User: The target is small ribosomal subunit protein uS10.

Target sequence: MSGYKDTGKPAPEAQTIHRIRITLTSRNVKSLEKVCFDLVKGAKEKSLKVKGPVRMPTKTLRITTRKTPCGEVRIHKRVIDLHSPSEVVKDITSVSLEPGVEAEVTVADS

Starting minibinder: NVYAAIARIRRRVERADEPARELARPGLERIAYIEKLLEEEEDEEEREFLEEIARGNIESIEEELEEYRRRLRRQ

Predicted structure:
């Protein structure tokens, strides 16, 4: 039964489930929220568990620490934890990112 | 509480001009989707995660509405 899923695709989803942390950062909170939502939606559509020790800083750590001449620099950060095969996460992140949003994917094997 | 904040932002958008409602529509649709997920999710950690996503979307809408009002006021 389960072995049947391994035939058709070169990267079967039967691979090891990893704990994957996606850290999103952006200066544009609107783009950040859209990307974050798209990732969560994609994960839920693939029946991935979007849980774990997620601390979502709604206003990331440092906003305008120093008022450079007339710019206020606000860096917004969101952290999402997933339990999924790495291939699935790569697919989700490949189509969800927008210019101006940086994503760092970290794999924690424990 | 996140549900009270959702209700509040919905009412504010409904009372706004049509251009403002258009600006807020994507965020409200995302919030509605998250609300549905919250009603089905029993895991406290996943619920807390979803609430943070909703809160972030509320903040995004508030910023858009504030910027929109700022533009009108400059006229």
């Amino acid at each position: 039964m389960s072995g049947y899923k391994d035939t058709g695709k070169p990267a079967p989803e039967a691979q090891t489930i990893h704990r994957i942390r996606i850290t999103l950062t952006s200066r544009n909170v609107k783009s950040l929220e859209k990307v974050c939502f798209d990732l969560v939606k994609g994960a839920k559509e693939k029946s991935l568990k979007v849980k774990g020790p997620v601390r979502m800083p709604t206003k990331t750590l440092r906003i305008t620490t120093r008022k450079t001449p007339c710019g206020e620099v606000r860096i917004h950060k969101r952290v999402i934890d997933l339990h999924s095969p790495s291939e699935v996460v790569k697919d989700i992140t490949s189509v969800s990112l927008e210019p101006g949003v940086e994503a760092e994917v970290t794999v924690a094997d424990s | 509480n996140v549900y009270a904040a959702i209700a509040r932002i919905r009412r504010r958008v409904e009372r706004a001009d049509e251009p403002a409602r258009e600006l807020a529509r994507p965020g409200l649709e995302r919030i509605a989707y998250i609300e549905k997920l919250l009603e089905e999710e029993e895991d406290e950690e996943e619920r807390e995660f979803l609430e943070e996503i909703a809160r972030g979307n509320i903040e995004s809408i508030e910023e858009e509405l504030e910027e929109y009002r700022r533009r009108l006021r400059r006229q």

All structures and binding changes here come from a computational model that evaluates predicted interfaces, not from measurement.

The first candidate is E46R, in binder helix 3. The starting design has no reliable placement on the target, so E46 has no known partner. Would the mutation be worth keeping for binding?

Model: No, predicted binding declines, and the starting design remains the running best. The variant has no reliable placement either, so contacts cannot explain the decline.

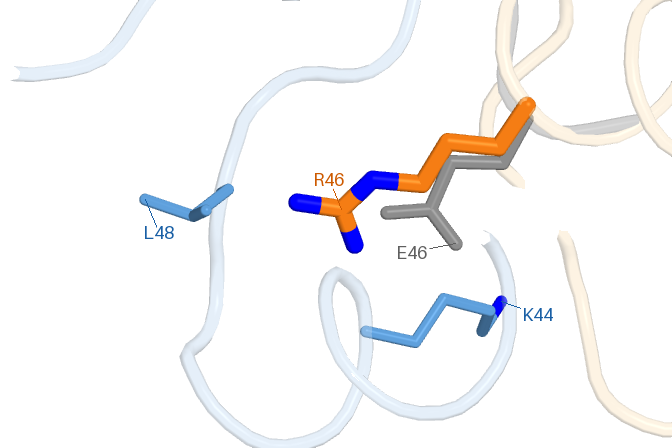
E46R near target K44 and L48, with the old binder laid onto the new pose; close-ups show the old side chain gray, the new one orange and target residues blue. In every panel, a dashed line is a polar contact in that particular model; a bond that most other predictions lack is treated as absent in the text.

User: Next is I53L/S60Y, both in helix 3 and likewise without defined partners. Is this variant predicted to bind more tightly than the running best?

Model: Yes, it is, and it becomes the running best. The binder now settles into a credible position, with L53 against target F37, V40 and M56, and Y60 against target K30 and E33. Leucine plausibly suits that hydrophobic patch, while tyrosine offers a broad face to long polar side chains. Because the mutations arrive together, neither can take the credit alone.

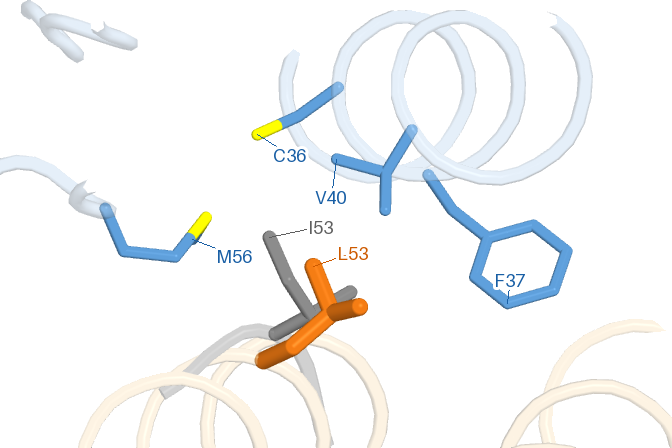
I53L with target C36, F37, V40 and M56.

User: Binder Y33, in helix 2, rests against target F37 and K41. True or false: Y33E changes predicted binding very little.

Model: False; it deteriorates sharply, and the model can no longer place the binder with confidence. Glutamate might seem a match for K41, but it probably cannot replace an aromatic ring that covers both a phenylalanine and a lysine's carbon chain.

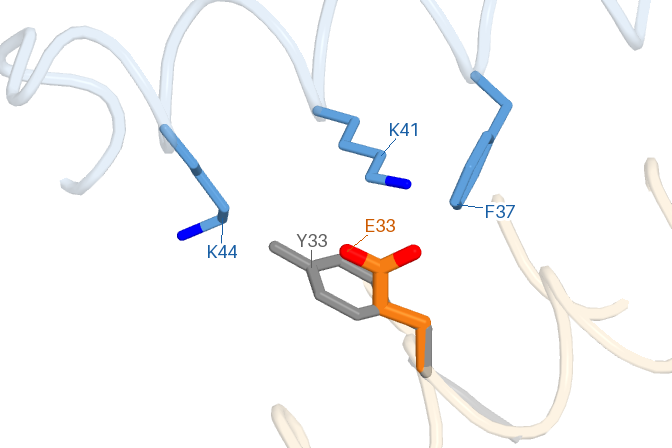
Y33E laid onto the earlier design's pose, with target F37, K41 and K44.

User: In the running best, binder E46 only grazes target G52. Does E46Y reduce the predicted affinity?

Model: No, it seems steady, and E46 stays. The binder shifts, Y46 meets target V50, and binder L53 picks up target C36. The added packing may simply be offset by the shift.

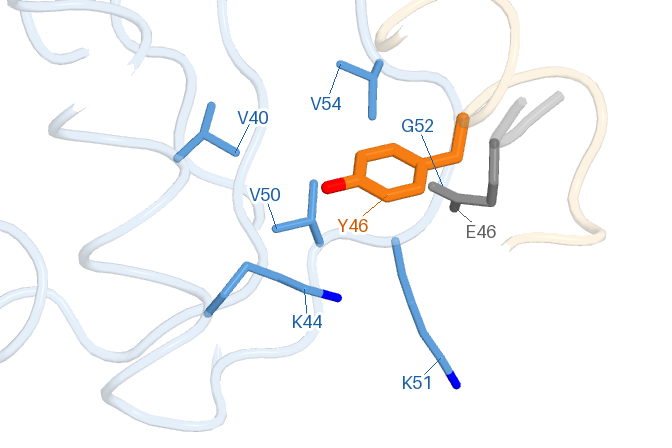
E46Y with target V40, K44, V50, K51, G52 and V54.

User: Binder E64, in helix 3, lies against target K30 and forms a salt bridge with it. Is E64Y expected to harm or help the complex?

Model: Harm it, and badly. No dependable binding arrangement remains. Tyrosine could lie along a lysine but has no negative charge, so the lost salt bridge is the likely cause.

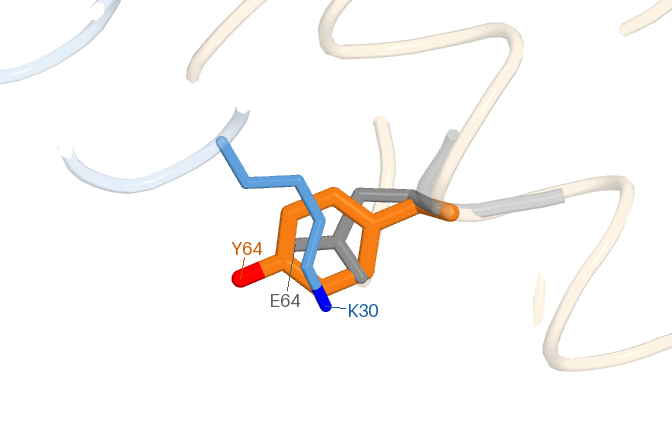
E64Y laid onto the earlier design's pose, with target K30.

User: Is E64F, replacing that same partner of target K30, likely to make the binder stickier?

Model: No, it is predicted to be far less sticky, again with an uncertain placement. The ring fares poorly with or without a hydroxyl, which points to the missing carboxylate.

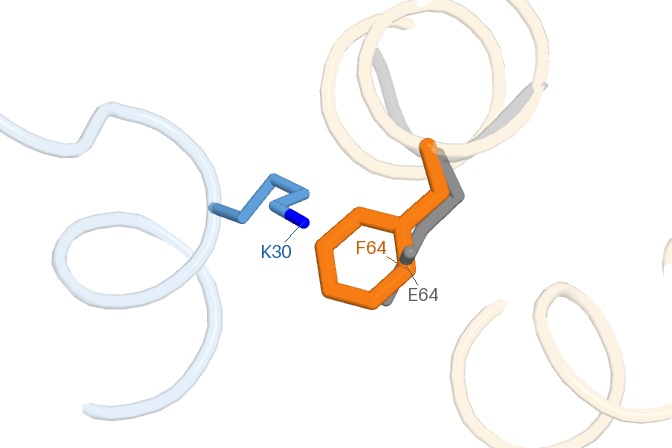
E64F laid onto the earlier design's pose, with target K30.

User: Binder G56, in helix 3, just brushes target E33. Would G56D be worth adopting?

Model: No, predicted binding falls steeply, and the binder's position becomes unclear. Aspartate would add bulk where glycine leaves room and bring a negative charge close to target E33. Either could be responsible.

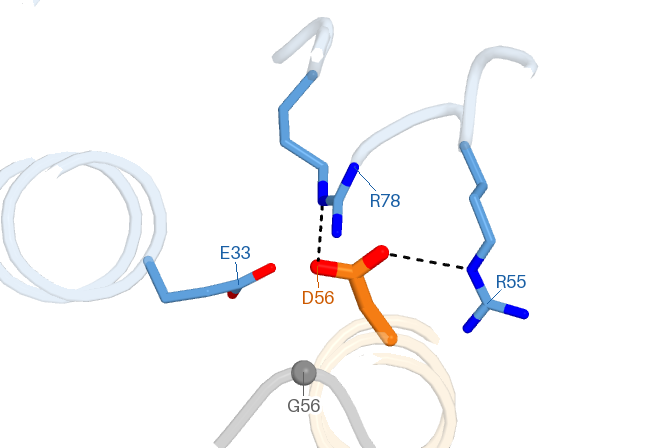
G56D with target E33, R55 and R78.

User: Binder R12, in helix 1, makes no consistent contact with the target. Does the model have R12V binding more tightly than the running best?

Model: No, predicted binding is essentially unchanged, so R12 is retained. V12 also stays clear of the target, which probably explains the indifference. Elsewhere, binder F49 reaches target K51 and binder E52 forms a salt bridge with target R55, with no net benefit.

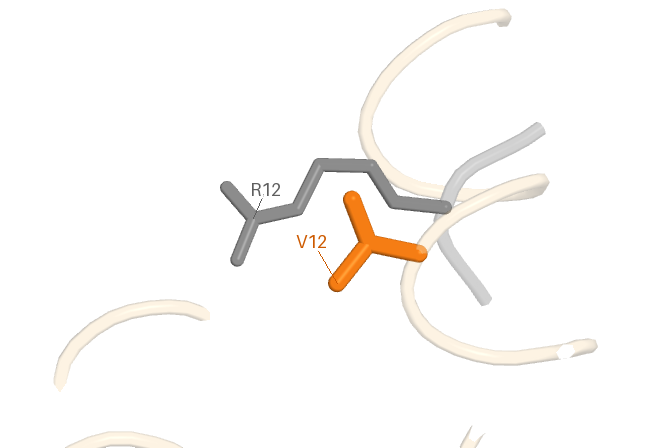
R12V, with no target residue close enough to be drawn.

User: Back to binder E64 and its salt bridge with target K30. True or false: E64R makes little difference to predicted binding.

Model: False; it deteriorates, and the placement is again unreliable. Arginine puts a positive charge beside the lysine. All three replacements remove the acid, which is the simplest shared explanation, though contacts do not show why arginine costs less than the rings.

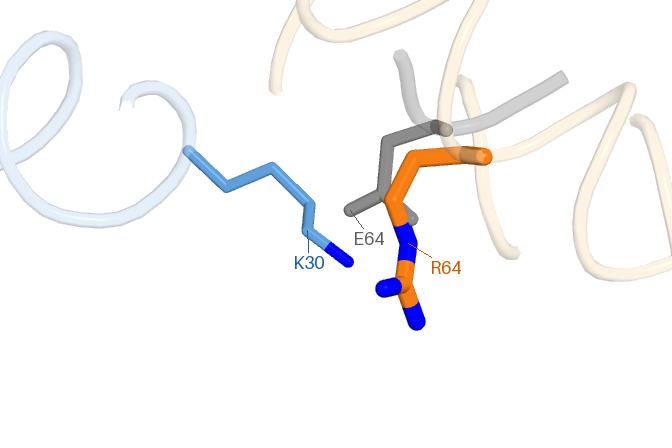
E64R with target K30.

User: Binder E67, one turn further along helix 3, also forms a salt bridge with target K30. Does E67W reduce the predicted affinity?

Model: Yes, it seems to drop greatly, and the model loses confidence in where the binder sits. Tryptophan removes the charge pairing and adds considerable bulk. Target K30 appears to favor having both acidic partners.

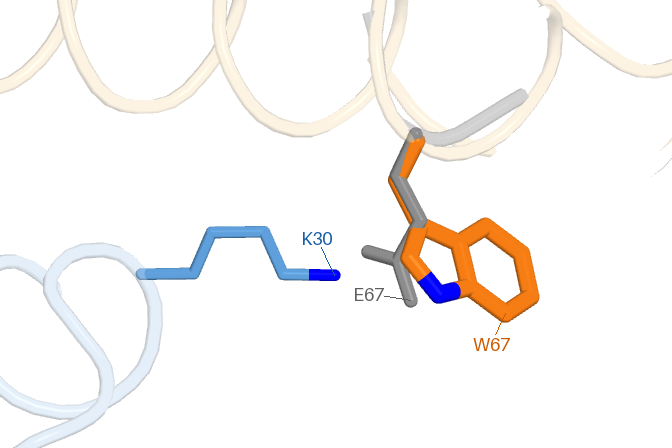
E67W laid onto the earlier design's pose, with target K30.

User: Binder N57, in helix 3, makes only glancing contact with target E33 and F37. Is N57Q harmful or helpful?

Model: Helpful, by the prediction, and it joins I53L/S60Y in the running best. Q57 forms a hydrogen bond to the backbone of target E33, probably because the extra methylene brings its amide within reach. Binder E67 also comes to lie against target K30, while binder Y60 loses its packing with target E33.

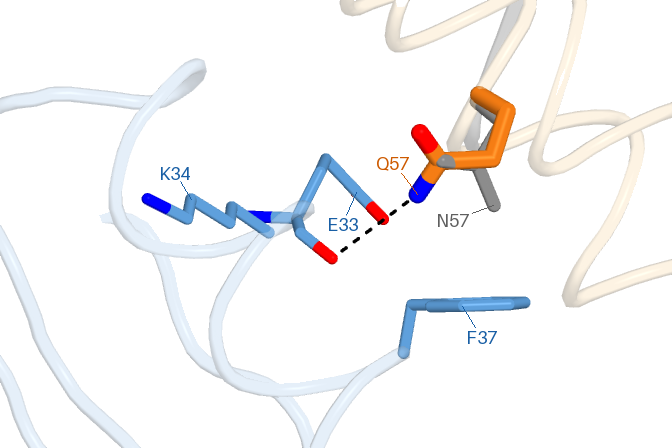
N57Q with target E33, K34 and F37.

User: Binder I34, in helix 2, sits against target F37. Is I34R likely to make the binder stickier?

Model: No, it is expected to be much less sticky, with no trustworthy placement. Arginine can stack on aromatic rings, but this spot seems to need a compact hydrophobic side chain. A charge here might also disturb the packing between the binder's own helices.

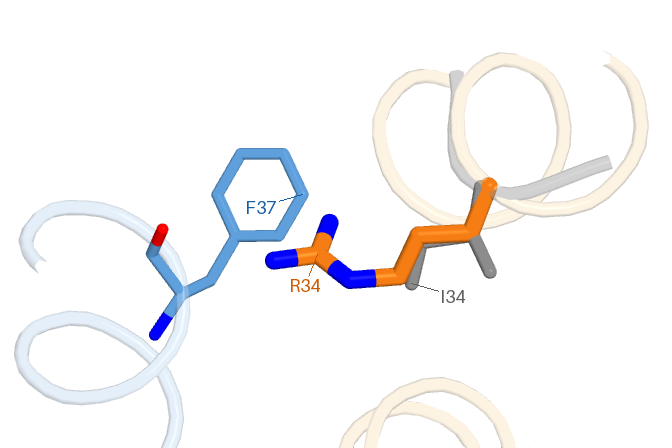
I34R laid onto the earlier design's pose, with target F37.

User: Binder F49, in helix 3, contacts target V40, V50 and V54. If F49V were adopted, would it be worth keeping?

Model: Yes, predicted binding improves greatly, and this becomes the running best. V49 itself touches only target V50, but its neighbors gain. Binder L50 now lies against target K44, binder L53 reaches target P53, and binder E59 forms a salt bridge with target R55, although binder L37 loses contact with K44. The large ring may have been keeping helix 3 from seating well.

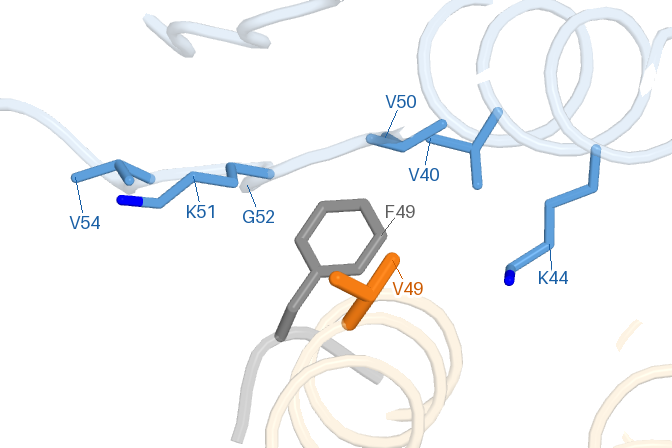
F49V with target V40, K44, V50, K51, G52 and V54.

User: In helix 3, binder E45 skims target K49, and binder E63 lies against target V29 and K30. Is E45Y/E63L predicted to bind more tightly than the running best?

Model: No; modelled binding is weaker, so both glutamates stay. Y45 finds no lasting partner, while L63 keeps the contacts with V29 and K30. Removing two acids near target lysines may weaken the electrostatic attraction, but the effects of the two mutations cannot be separated.

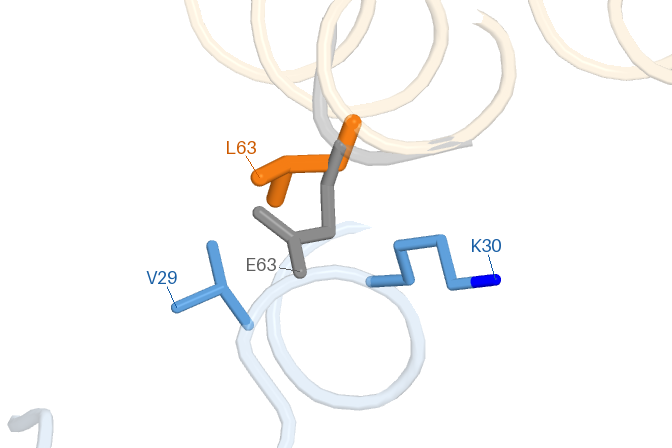
E63L with target V29 and K30.

User: Binder L53 now nestles against target F37, V40 and P53. True or false: L53G leaves predicted binding much the same.

Model: False; it deteriorates severely. G53 makes no consistent contact with the target. Removing the side chain presumably leaves the hydrophobic patch uncovered, and glycine may loosen the helix too.

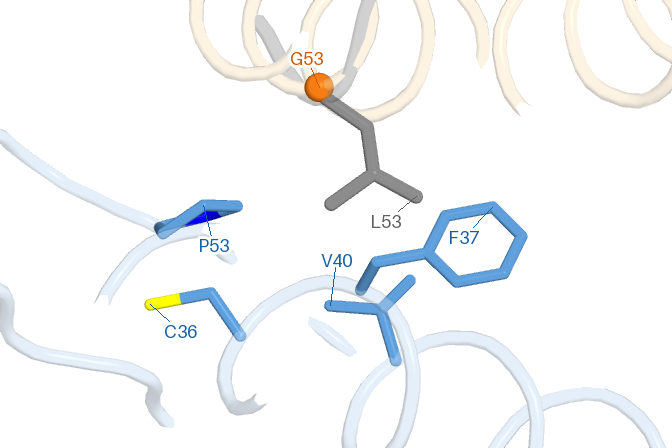
L53G with target C36, F37, V40 and P53.

User: Binder E67 now both rests on target K30 and forms a salt bridge with it. Does E67D reduce the predicted affinity?

Model: No, it seems steady, and the running best keeps E67. The shorter D67 gives up the packing but preserves the salt bridge. Taken with E67W, this suggests that charge matters more here than length.

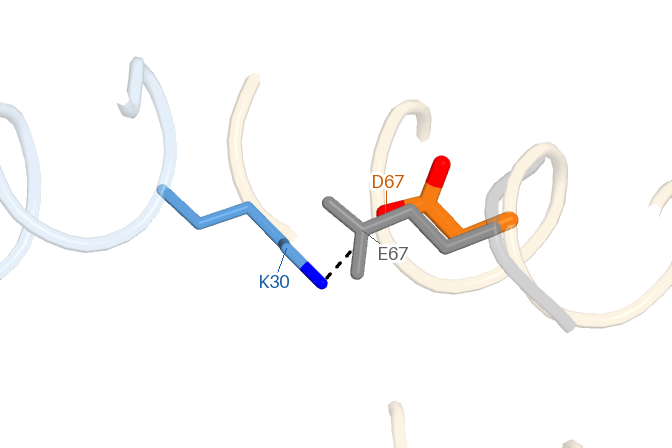
E67D with target K30.

User: Binder E52, in helix 3, is only lightly in touch with target P53 and R55. Is E52L harmful or helpful?

Model: Neither; it is predicted to be roughly neutral and is not carried forward. L52 settles against G52 and P53 in a target loop. That modest packing may only make up for losing an acid near target R55.

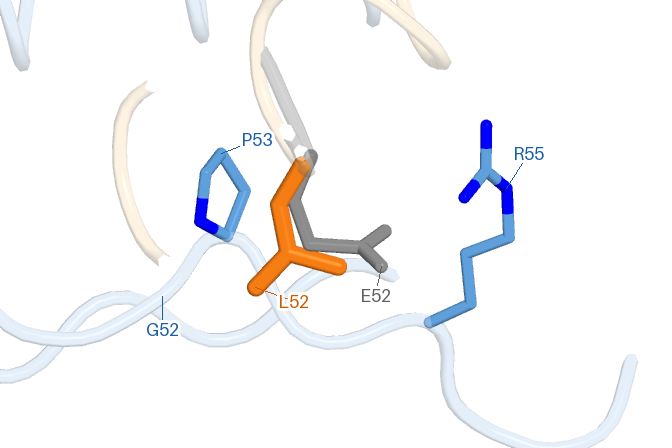
E52L with target G52, P53 and R55.

User: Which design is best overall?

Model: The one carrying F49V/I53L/N57Q/S60Y. It is predicted to bind far better than the starting design, and its interface is modelled with confidence.

Final sequence: NVYAAIARIRRRVERADEPARELARPGLERIAYIEKLLEEEEDEEEREVLEELARGQIEYIEEELEEYRRRLRRQ

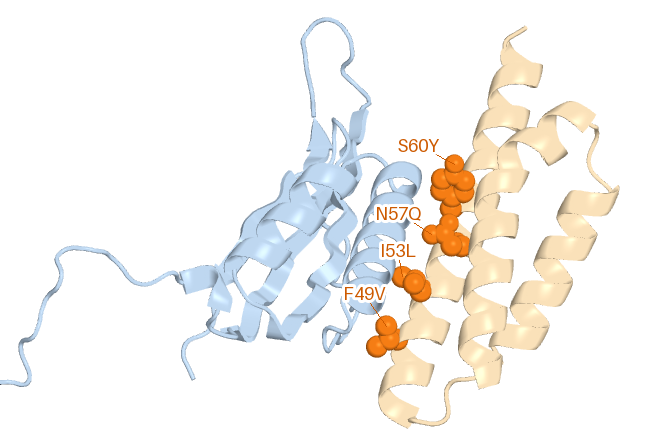
The whole final complex, with the target pale blue, the binder pale orange and the side chains that differ from the start as orange spheres.

User: What does this target want from a binder?

Model: The predictions favor hydrophobic cover for the target helix around F37 and V40, supplied by leucine at binder position 53, tyrosine at 33 and isoleucine at 34. At binder position 49, beside target V50, they favor valine over the bulkier phenylalanine. Glutamine at 57 reaches the backbone of target E33, with glycine kept next door at 56.

They also favor acids around target K30, at binder positions 64 and 67, with aspartate serving about as well as glutamate at 67. Binder Y60 and E63 lie against the same lysine, while binder E59 pairs with target R55 and R78 and binder E46 with target K44, though these contacts' individual contributions are not established.

The changes to avoid, by these predictions, are trading Y33 or I34 for a charge, stripping the side chain from 53, putting aspartate at 56, and replacing the acids facing target K30 with aromatic or basic residues. Extra hydrophobic contact at binder positions 46 and 52 brings no predicted gain.